How can a small helical protein grip a surface that mixes acidic loops, exposed strand backbone and hydrophobic side chains? That is the problem posed by this site on a PB1 domain-containing protein from Rhamnella rubrinervis. Every structure and binding outcome here is computed rather than measured.

Target sequence: MGGSGTLGNRQGGYSTAASDSSTVKIKALFYIEGTPTLSASDGKLQIAEGGLPHIVYLRNDVSYEQFKKIIWSLTPGYCHCIGCYTVCYYLPGQGLIALKTEDDMKNMLEEFNVLNRIQKSLMLKIFVDG

Starting 70-residue minibinder: PPSRTRVTPAYQREQLPGKIARTRRDIRMLREFLRRFGGSAAGAEVRRLLRRFRRRLRRHRRKLRAALAA

Structure prediction before any mutation:
Amino acid sequence: MGGSGTLGNRQGGYSTAASDSSTVKIKALFYIEGTPTLSASDGKLQIAEGGLPHIVYLRNDVSYEQFKKIIWSLTPGYCHCIGCYTVCYYLPGQGLIALKTEDDMKNMLEEFNVLNRIQKSLMLKIFVDG
Amino acid sequence: PPSRTRVTPAYQREQLPGKIARTRRDIRMLREFLRRFGGSAAGAEVRRLLRRFRRRLRRHRRKLRAALAA
Repeated sequence: MGGSGTLGNRQGGYSTAASDSSTVKIKALFYIEGTPTLSASDGKLQIAEGGLPHIVYLRNDVSYEQFKKIIWSLTPGYCHCIGCYTVCYYLPGQGLIALKTEDDMKNMLEEFNVLNRIQKSLMLKIFVDG
Repeated sequence: PPSRTRVTPAYQREQLPGKIARTRRDIRMLREFLRRFGGSAAGAEVRRLLRRFRRRLRRHRRKLRAALAA
């Protein structure tokens, strides 16, 4: 092994400096019970009242279980059933995309990484609705 | 090529009835709690939660009406 992979339960891979770059974090804005819409005039995302964002920095390799735990930690109140919330995200040029499965989450992260290469300041906007 | 589900009026017509039904059930449960324990300290918290769920129900019904009109 290149000596620095996951061998030995430590930082691993072929360089520890590359390990730092491989831990790139995505700045995500989680809007709890906001109402996203797309403006008819220019297609821009508009967010109606009720949704102040929570900033979360996501690792590129976040697991679906960790992703669900983050959502659970941000959702207030009585309902503890995982199926109580629906999730979608905004993808510039594509609109609002439902996130229902682990594959949906992985596709979201991959597509955002492509867009982030073009616009480094881009933030991932995720909407959770109860 | 990745499969995507866009949040469209059709998607909302499929999803919102279930969310409305669940929200209504939760409201019924919270109202029953208040009937039995409304004078307790927990009752104040449940009243706040009930107001939130009623707002949620109104929001879901508004969205469904918009999706049906589309």

The binder's N-terminal loop initially runs along the target strand at Leu96 to Ala98, while its two helices reach target Tyr78, Glu33 and Asp129. Each variant mutates the current lead, beginning with this design.

Problem: True or false: Arg22Ile with Leu30Gln changes predicted binding very little.

Solution: False; predicted binding deteriorates sharply. In the current lead, binder Arg22 rests against target Cys84, and binder Leu30 against target Tyr78. The variant cannot be placed reliably. Losing nonpolar contact may matter, but neither mutation is tested alone.

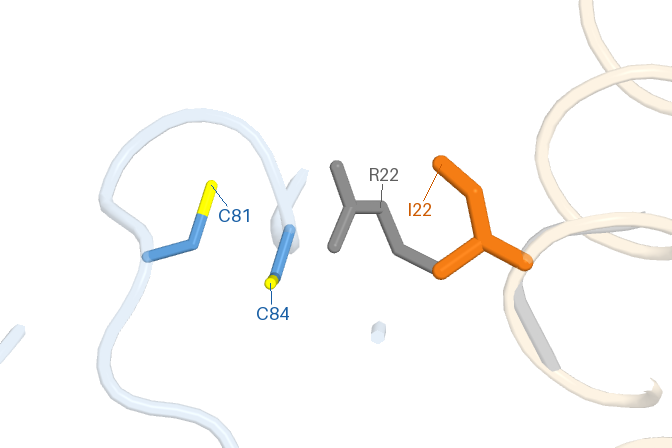
Arg22Ile, overlaid on the earlier pose, with the old side chain gray, the new one orange, and target Cys81 and Cys84 blue. In every panel, a dashed line is a polar contact in that particular model; a bond that most other predictions lack is treated as absent in the text.

Problem: True or false: the Arg4His, Phe53His, Lys63Arg variant is predicted to bind less tightly than the current lead.

Solution: False; modelled binding is roughly equal, and the lead stays. Binder His4 still meets target Ile97 but gives up arginine's links to Gln94 and Glu111. Binder Arg63 trades a salt bridge to target Asp129 for a hydrogen bond to the Gly130 backbone, and binder position 53 loses only a marginal contact. New bonds from binder Lys19 may offset the losses.

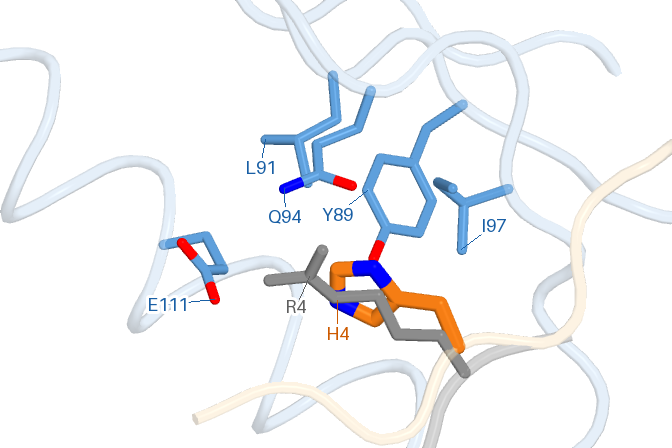
Arg4His beside target Gln94, Ile97 and Glu111.

Problem: Rate Gln15Asn with Lys19Glu: helps, hurts, or neutral?

Solution: It hurts predicted binding. Binder Gln15 has no lasting contact, whereas Lys19 hydrogen-bonds to the backbone of target Asp129 and Gly130. No dependable pose emerges, but a glutamate near that aspartate would plausibly be repelled.

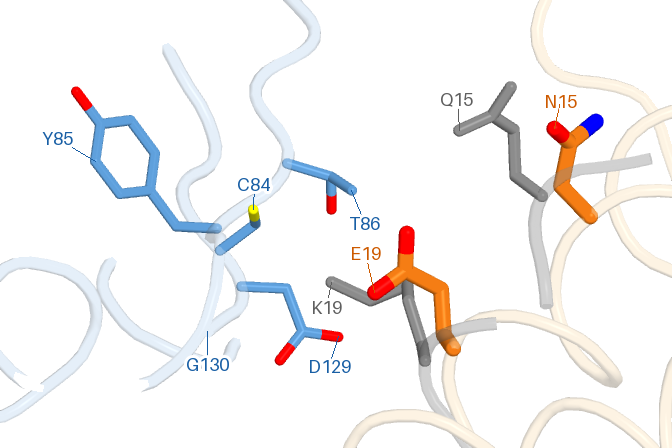
Lys19Glu and Gln15Asn with target Thr86, Asp129 and Gly130.

Problem: Imagine the current lead with only Arg22Tyr and Phe53Ala changed. How would its affinity compare?

Solution: Its predicted affinity is lower. The mutations replace the arginine lying against target Cys84 and a ring that grazes target Tyr78, leaving the binder's placement uncertain. Both replacements of binder Arg22 accompany setbacks, which suggests a role for it without proving one.

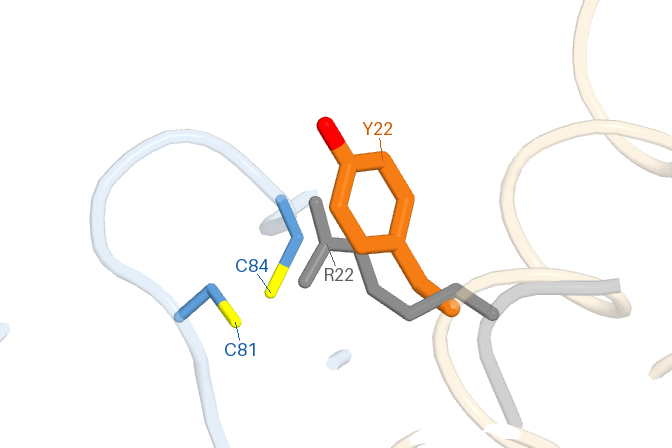
Arg22Tyr near target Cys81 and Cys84.

Problem: Could you assess whether Arg4Lys with Val7Ser makes a better or a worse binder?

Solution: A much worse one, by prediction. Binder Val7 nestles among target Cys88, Leu96, Ile97 and Ala98, a largely nonpolar patch ill suited to a small polar serine. The variant has no trustworthy pose. Since binder position 4 accepts histidine in an earlier variant, Val7Ser is the likelier cause.

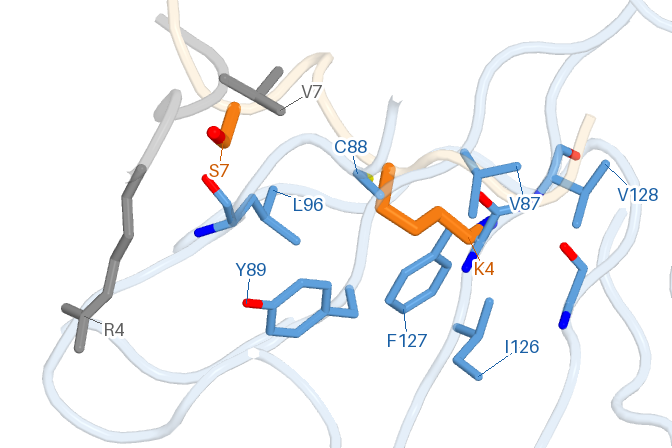
Val7Ser and Arg4Lys, overlaid on the earlier pose, with target Cys88, Tyr89 and Leu96.

Problem: Does Leu49Ala with Arg52Phe strengthen the binder's hold?

Solution: Yes, predicted binding strengthens greatly, and this becomes the current lead. Binder Arg52 only brushes target Glu33 and Pro76, but Phe52 settles against both, plus Tyr78 and Cys79. Binder Ala49 retains contact with target Tyr78, and binder Phe53 gains target Cys79. An aromatic ring suits these proline, tyrosine and cysteine surfaces, and the smaller alanine may make room, though their contributions cannot be separated.

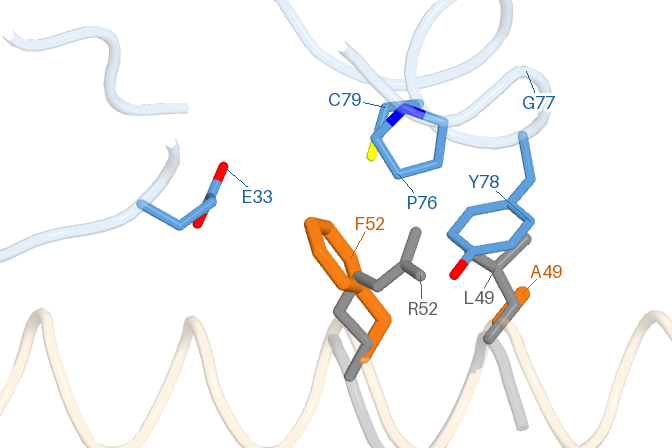
Arg52Phe and Leu49Ala with target Glu33, Pro76, Tyr78 and Cys79.

Problem: True or false: Asp26Asn with Arg62Trp hardly changes predicted binding.

Solution: False; computed binding deteriorates greatly. In the current lead, binder Asp26 touches target Ile82, and binder Arg62 forms a salt bridge with target Glu49. Tryptophan cannot supply that charge pairing, although without a reliable pose this explanation is tentative.

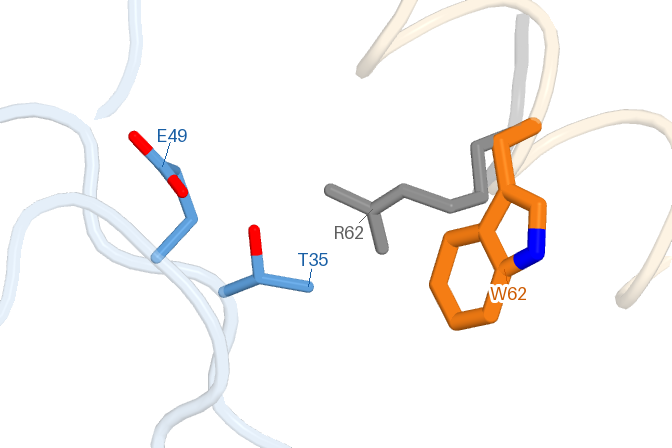
Arg62Trp near target Thr35 and Glu49.

Problem: True or false: the Leu30Asn, His60Leu variant is expected to bind less tightly.

Solution: True, predicted binding is far weaker. Binder position 30 loses its contact with target Ile82, and position 60 its light touch on target Asp129 and Gly130. Both polar replacements of binder Leu30 occur in much poorer variants, so its hydrophobic character may matter.

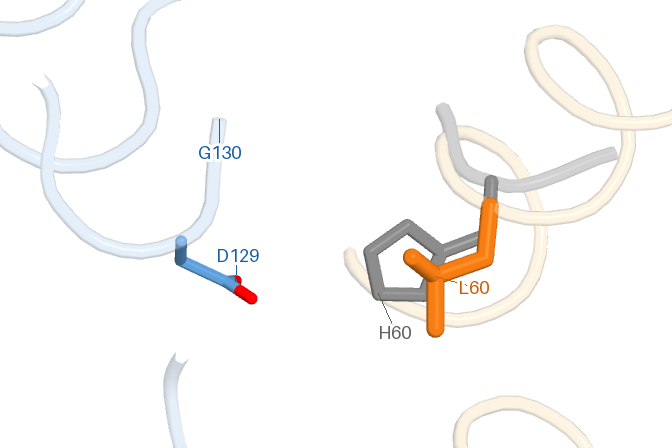
His60Leu beside target Asp129 and Gly130.

Problem: Rate Arg6Leu with Gln12Tyr: helps, hurts, or neutral?

Solution: It helps predicted binding, and both mutations are carried forward. Binder Leu6 surrenders hydrogen bonding to target Gln94, while binder Tyr12 just reaches target Pro36, where glutamine had no stable contact. Binder Thr5 gains a hydrogen bond to target Lys100. These mixed changes do not clearly explain the improvement.

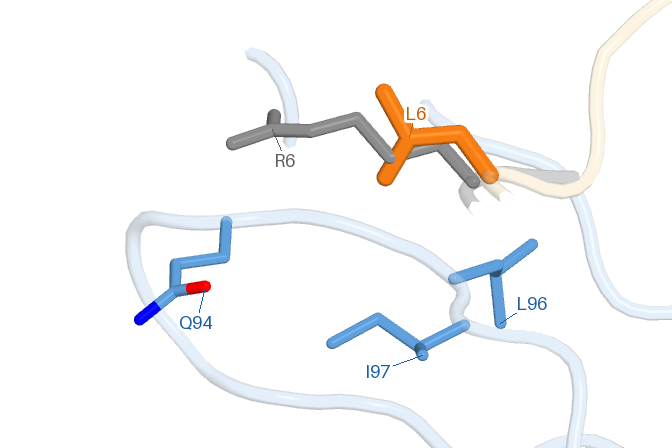
Arg6Leu alongside target Gln94, Leu96 and Ile97.

Problem: Imagine adding Lys63Gln, Leu64Tyr and Ala66Arg. How would affinity compare?

Solution: Predicted affinity is higher, making this the current lead. Binder Gln63 exchanges the salt bridge to target Asp129 for hydrogen bonds with the side chain and backbone of target Thr35. Binder Arg66 adds a salt bridge to target Glu49, while binder position 64 still has no persistent contact. Elsewhere, binder Tyr12 settles onto target Thr35 and Pro36. The benefit may be shared among these changes.

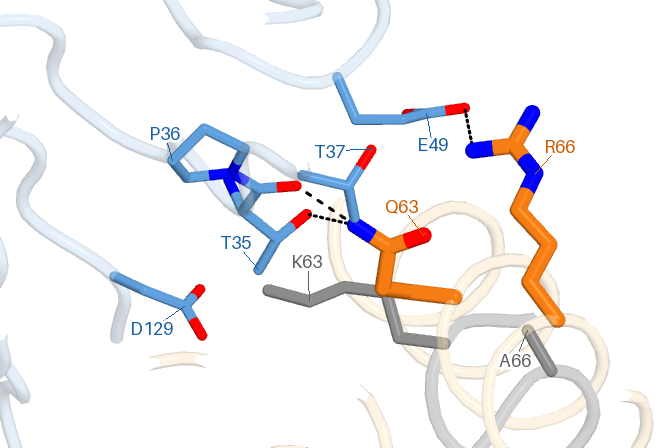
Lys63Gln and Ala66Arg with target Thr35, Glu49 and Asp129.

Problem: Would you judge Thr5Tyr with Arg56Lys to give a better or a worse binder?

Solution: A far worse one in the predictions. Binder Tyr5 keeps the backbone hydrogen bond to target Ala98 but loses threonine's packing there and its bond to Lys100. Binder Lys56 pairs with target Glu33 and Asp129 yet lets go of Gly130, and binder Tyr12 loses contacts too. Preserving charge alone appears insufficient.

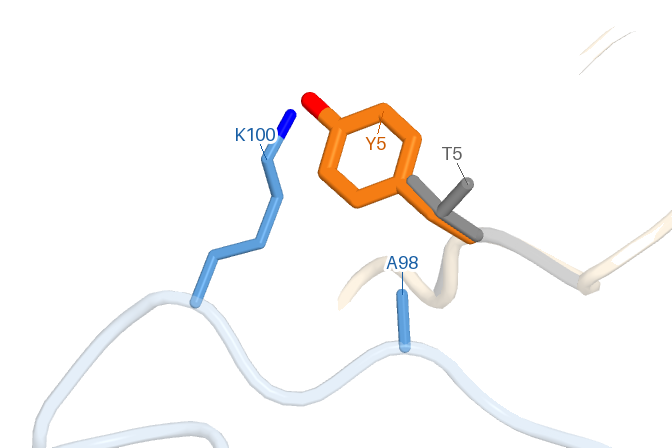
Thr5Tyr next to target Ala98 and Lys100.

Problem: Does Lys19Pro with Arg56Glu tighten the hold on the target?

Solution: No, modelled binding gets much weaker. Binder Pro19 loses lysine's bonds to target Thr86 and Asp129 and may distort the first helix. Binder Glu56 forfeits the salt bridge to target Glu33 and brings negative charge close to Asp129. The binder also shifts position.

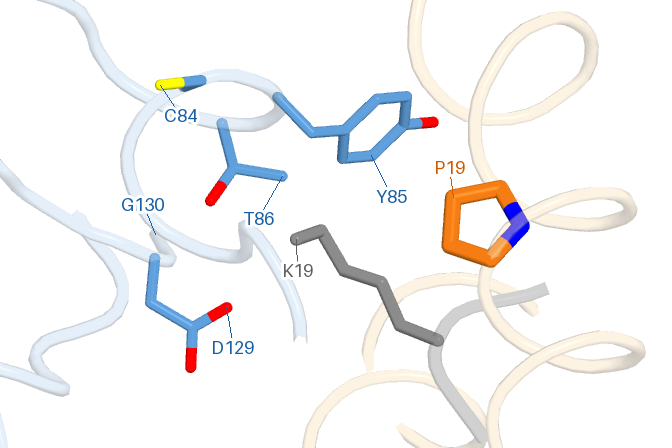
Lys19Pro with target Thr86, Asp129 and Gly130.

Problem: True or false: Tyr12Asn with Glu45Lys leaves predicted binding much the same.

Solution: False; predicted binding deteriorates. Binder Tyr12 lies across target Thr35, Pro36 and Thr37 and hydrogen-bonds to the Pro36 backbone. The shorter asparagine keeps none of this. Binder Glu45 only skims target Tyr78, so the missing ring seems the larger loss.

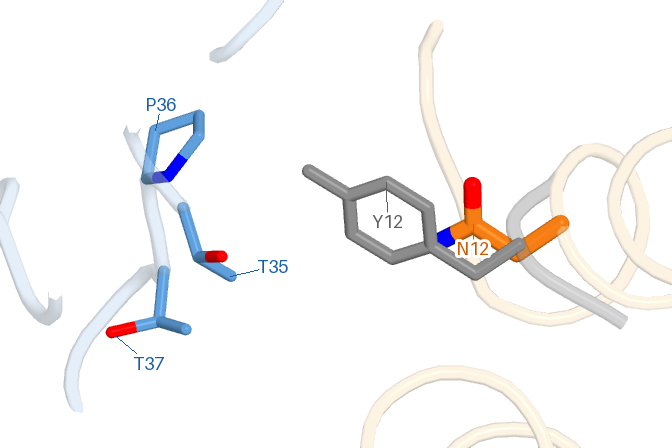
Tyr12Asn beside target Thr35, Pro36 and Thr37.

Problem: True or false: the Glu45Ile, His60Lys variant is modelled to bind less tightly.

Solution: True, its predicted hold is looser. Binder His60 touches and hydrogen-bonds to target Asp129; lysine instead makes a salt bridge there and bonds to the Gly130 backbone. Binder Ile45 has no lasting contact, and binder Tyr12 and Lys19 both lose packing, which may outweigh the added charge pair.

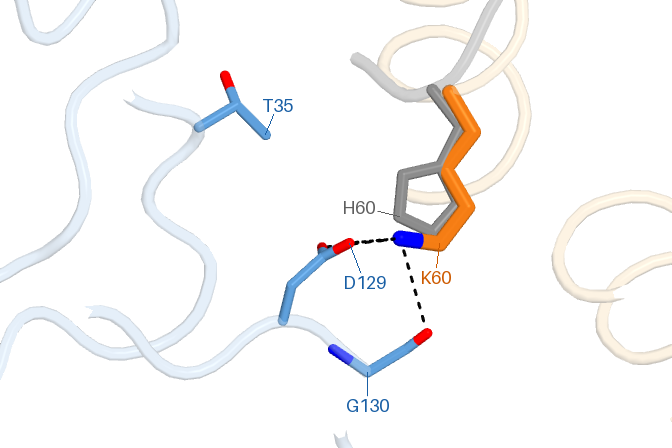
His60Lys with target Thr35, Asp129 and Gly130.

Problem: Rate Tyr11Asn with Arg59Tyr: helps, hurts, or neutral?

Solution: It hurts predicted binding severely. Binder Asn11 loses tyrosine's contact with target Ala98. Binder Tyr59 meets target Thr35 but cannot reproduce arginine's salt bridges to Glu33 and Asp129. The pose shifts, perhaps because both helices lose an anchor.

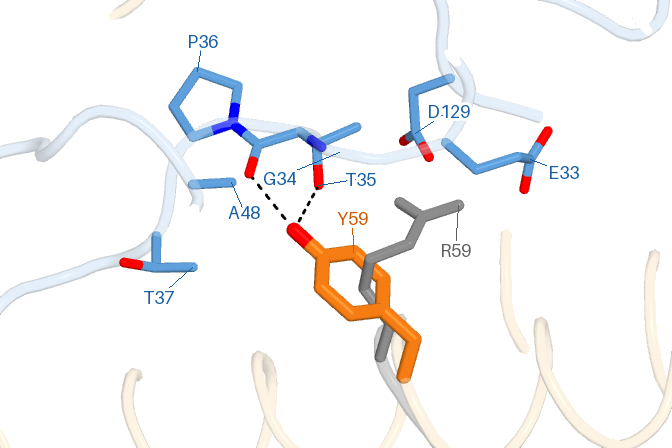
Arg59Tyr near target Glu33, Thr35 and Asp129.

Problem: Imagine a variant differing only by Thr5Gln and Lys19Asn. How would its affinity compare?

Solution: Its computed affinity is lower. Binder Gln5 preserves the hydrogen bonds to target Ala98 and Lys100 but not the packing on Ala98. Binder Asn19, short and neutral, loses target Thr86 and Asp129 and merely grazes Gly130. Every replacement of binder Lys19 accompanies a decline, suggesting that its reach and charge matter.

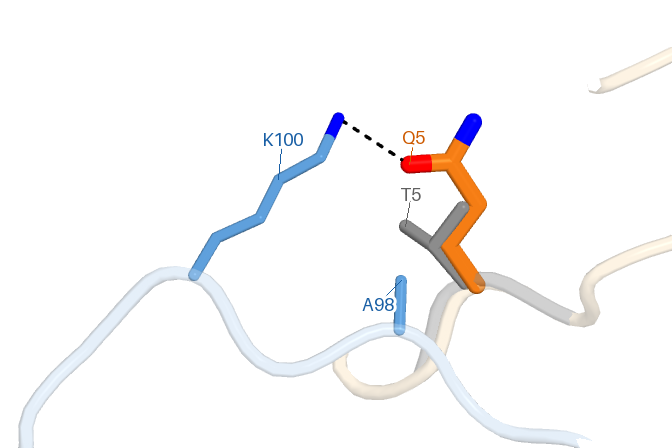
Thr5Gln beside target Ala98 and Lys100.

The best design carries Arg6Leu, Gln12Tyr, Leu49Ala, Arg52Phe, Lys63Gln, Leu64Tyr and Ala66Arg. It has a confidently modelled interface and is predicted to bind far better than the start.

Final sequence: PPSRTLVTPAYYREQLPGKIARTRRDIRMLREFLRRFGGSAAGAEVRRALRFFRRRLRRHRRQYRRALAA

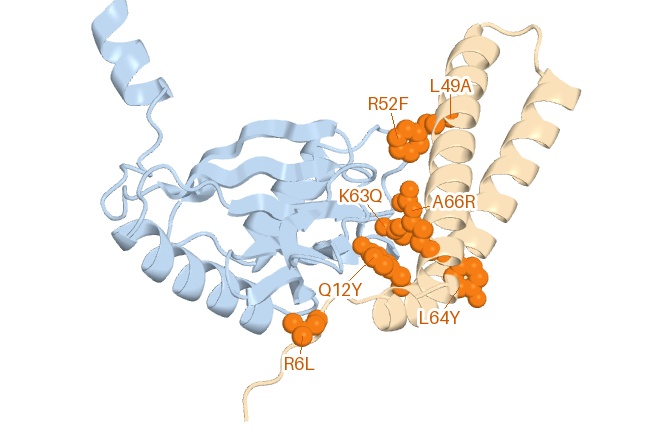
The final complex, with the target pale blue, the binder pale orange, and side chains that differ from the start as orange spheres.

What does this target want from a binder? Along the target strand, the predictions favor compact binder residues, Thr5 and hydrophobic Val7, that combine backbone pairing with packing. They favor aromatic rings nearby: binder Tyr11 on target Ala98, binder Tyr12 over target Pro36, and binder Phe52, accompanied by small Ala49, against the target loop around Tyr78.

Facing target Glu33, Glu49 and Asp129, they favor long, positive side chains at binder positions 19, 56, 59, 62 and 66, supported by hydrogen bonding from binder His60 and Gln63. Although the mutations are only tested in groups, the predictions argue against acidic residues at binder positions 19 and 56, proline at 19, polar replacements at 7 and 30, and trading close packing for an extra salt bridge.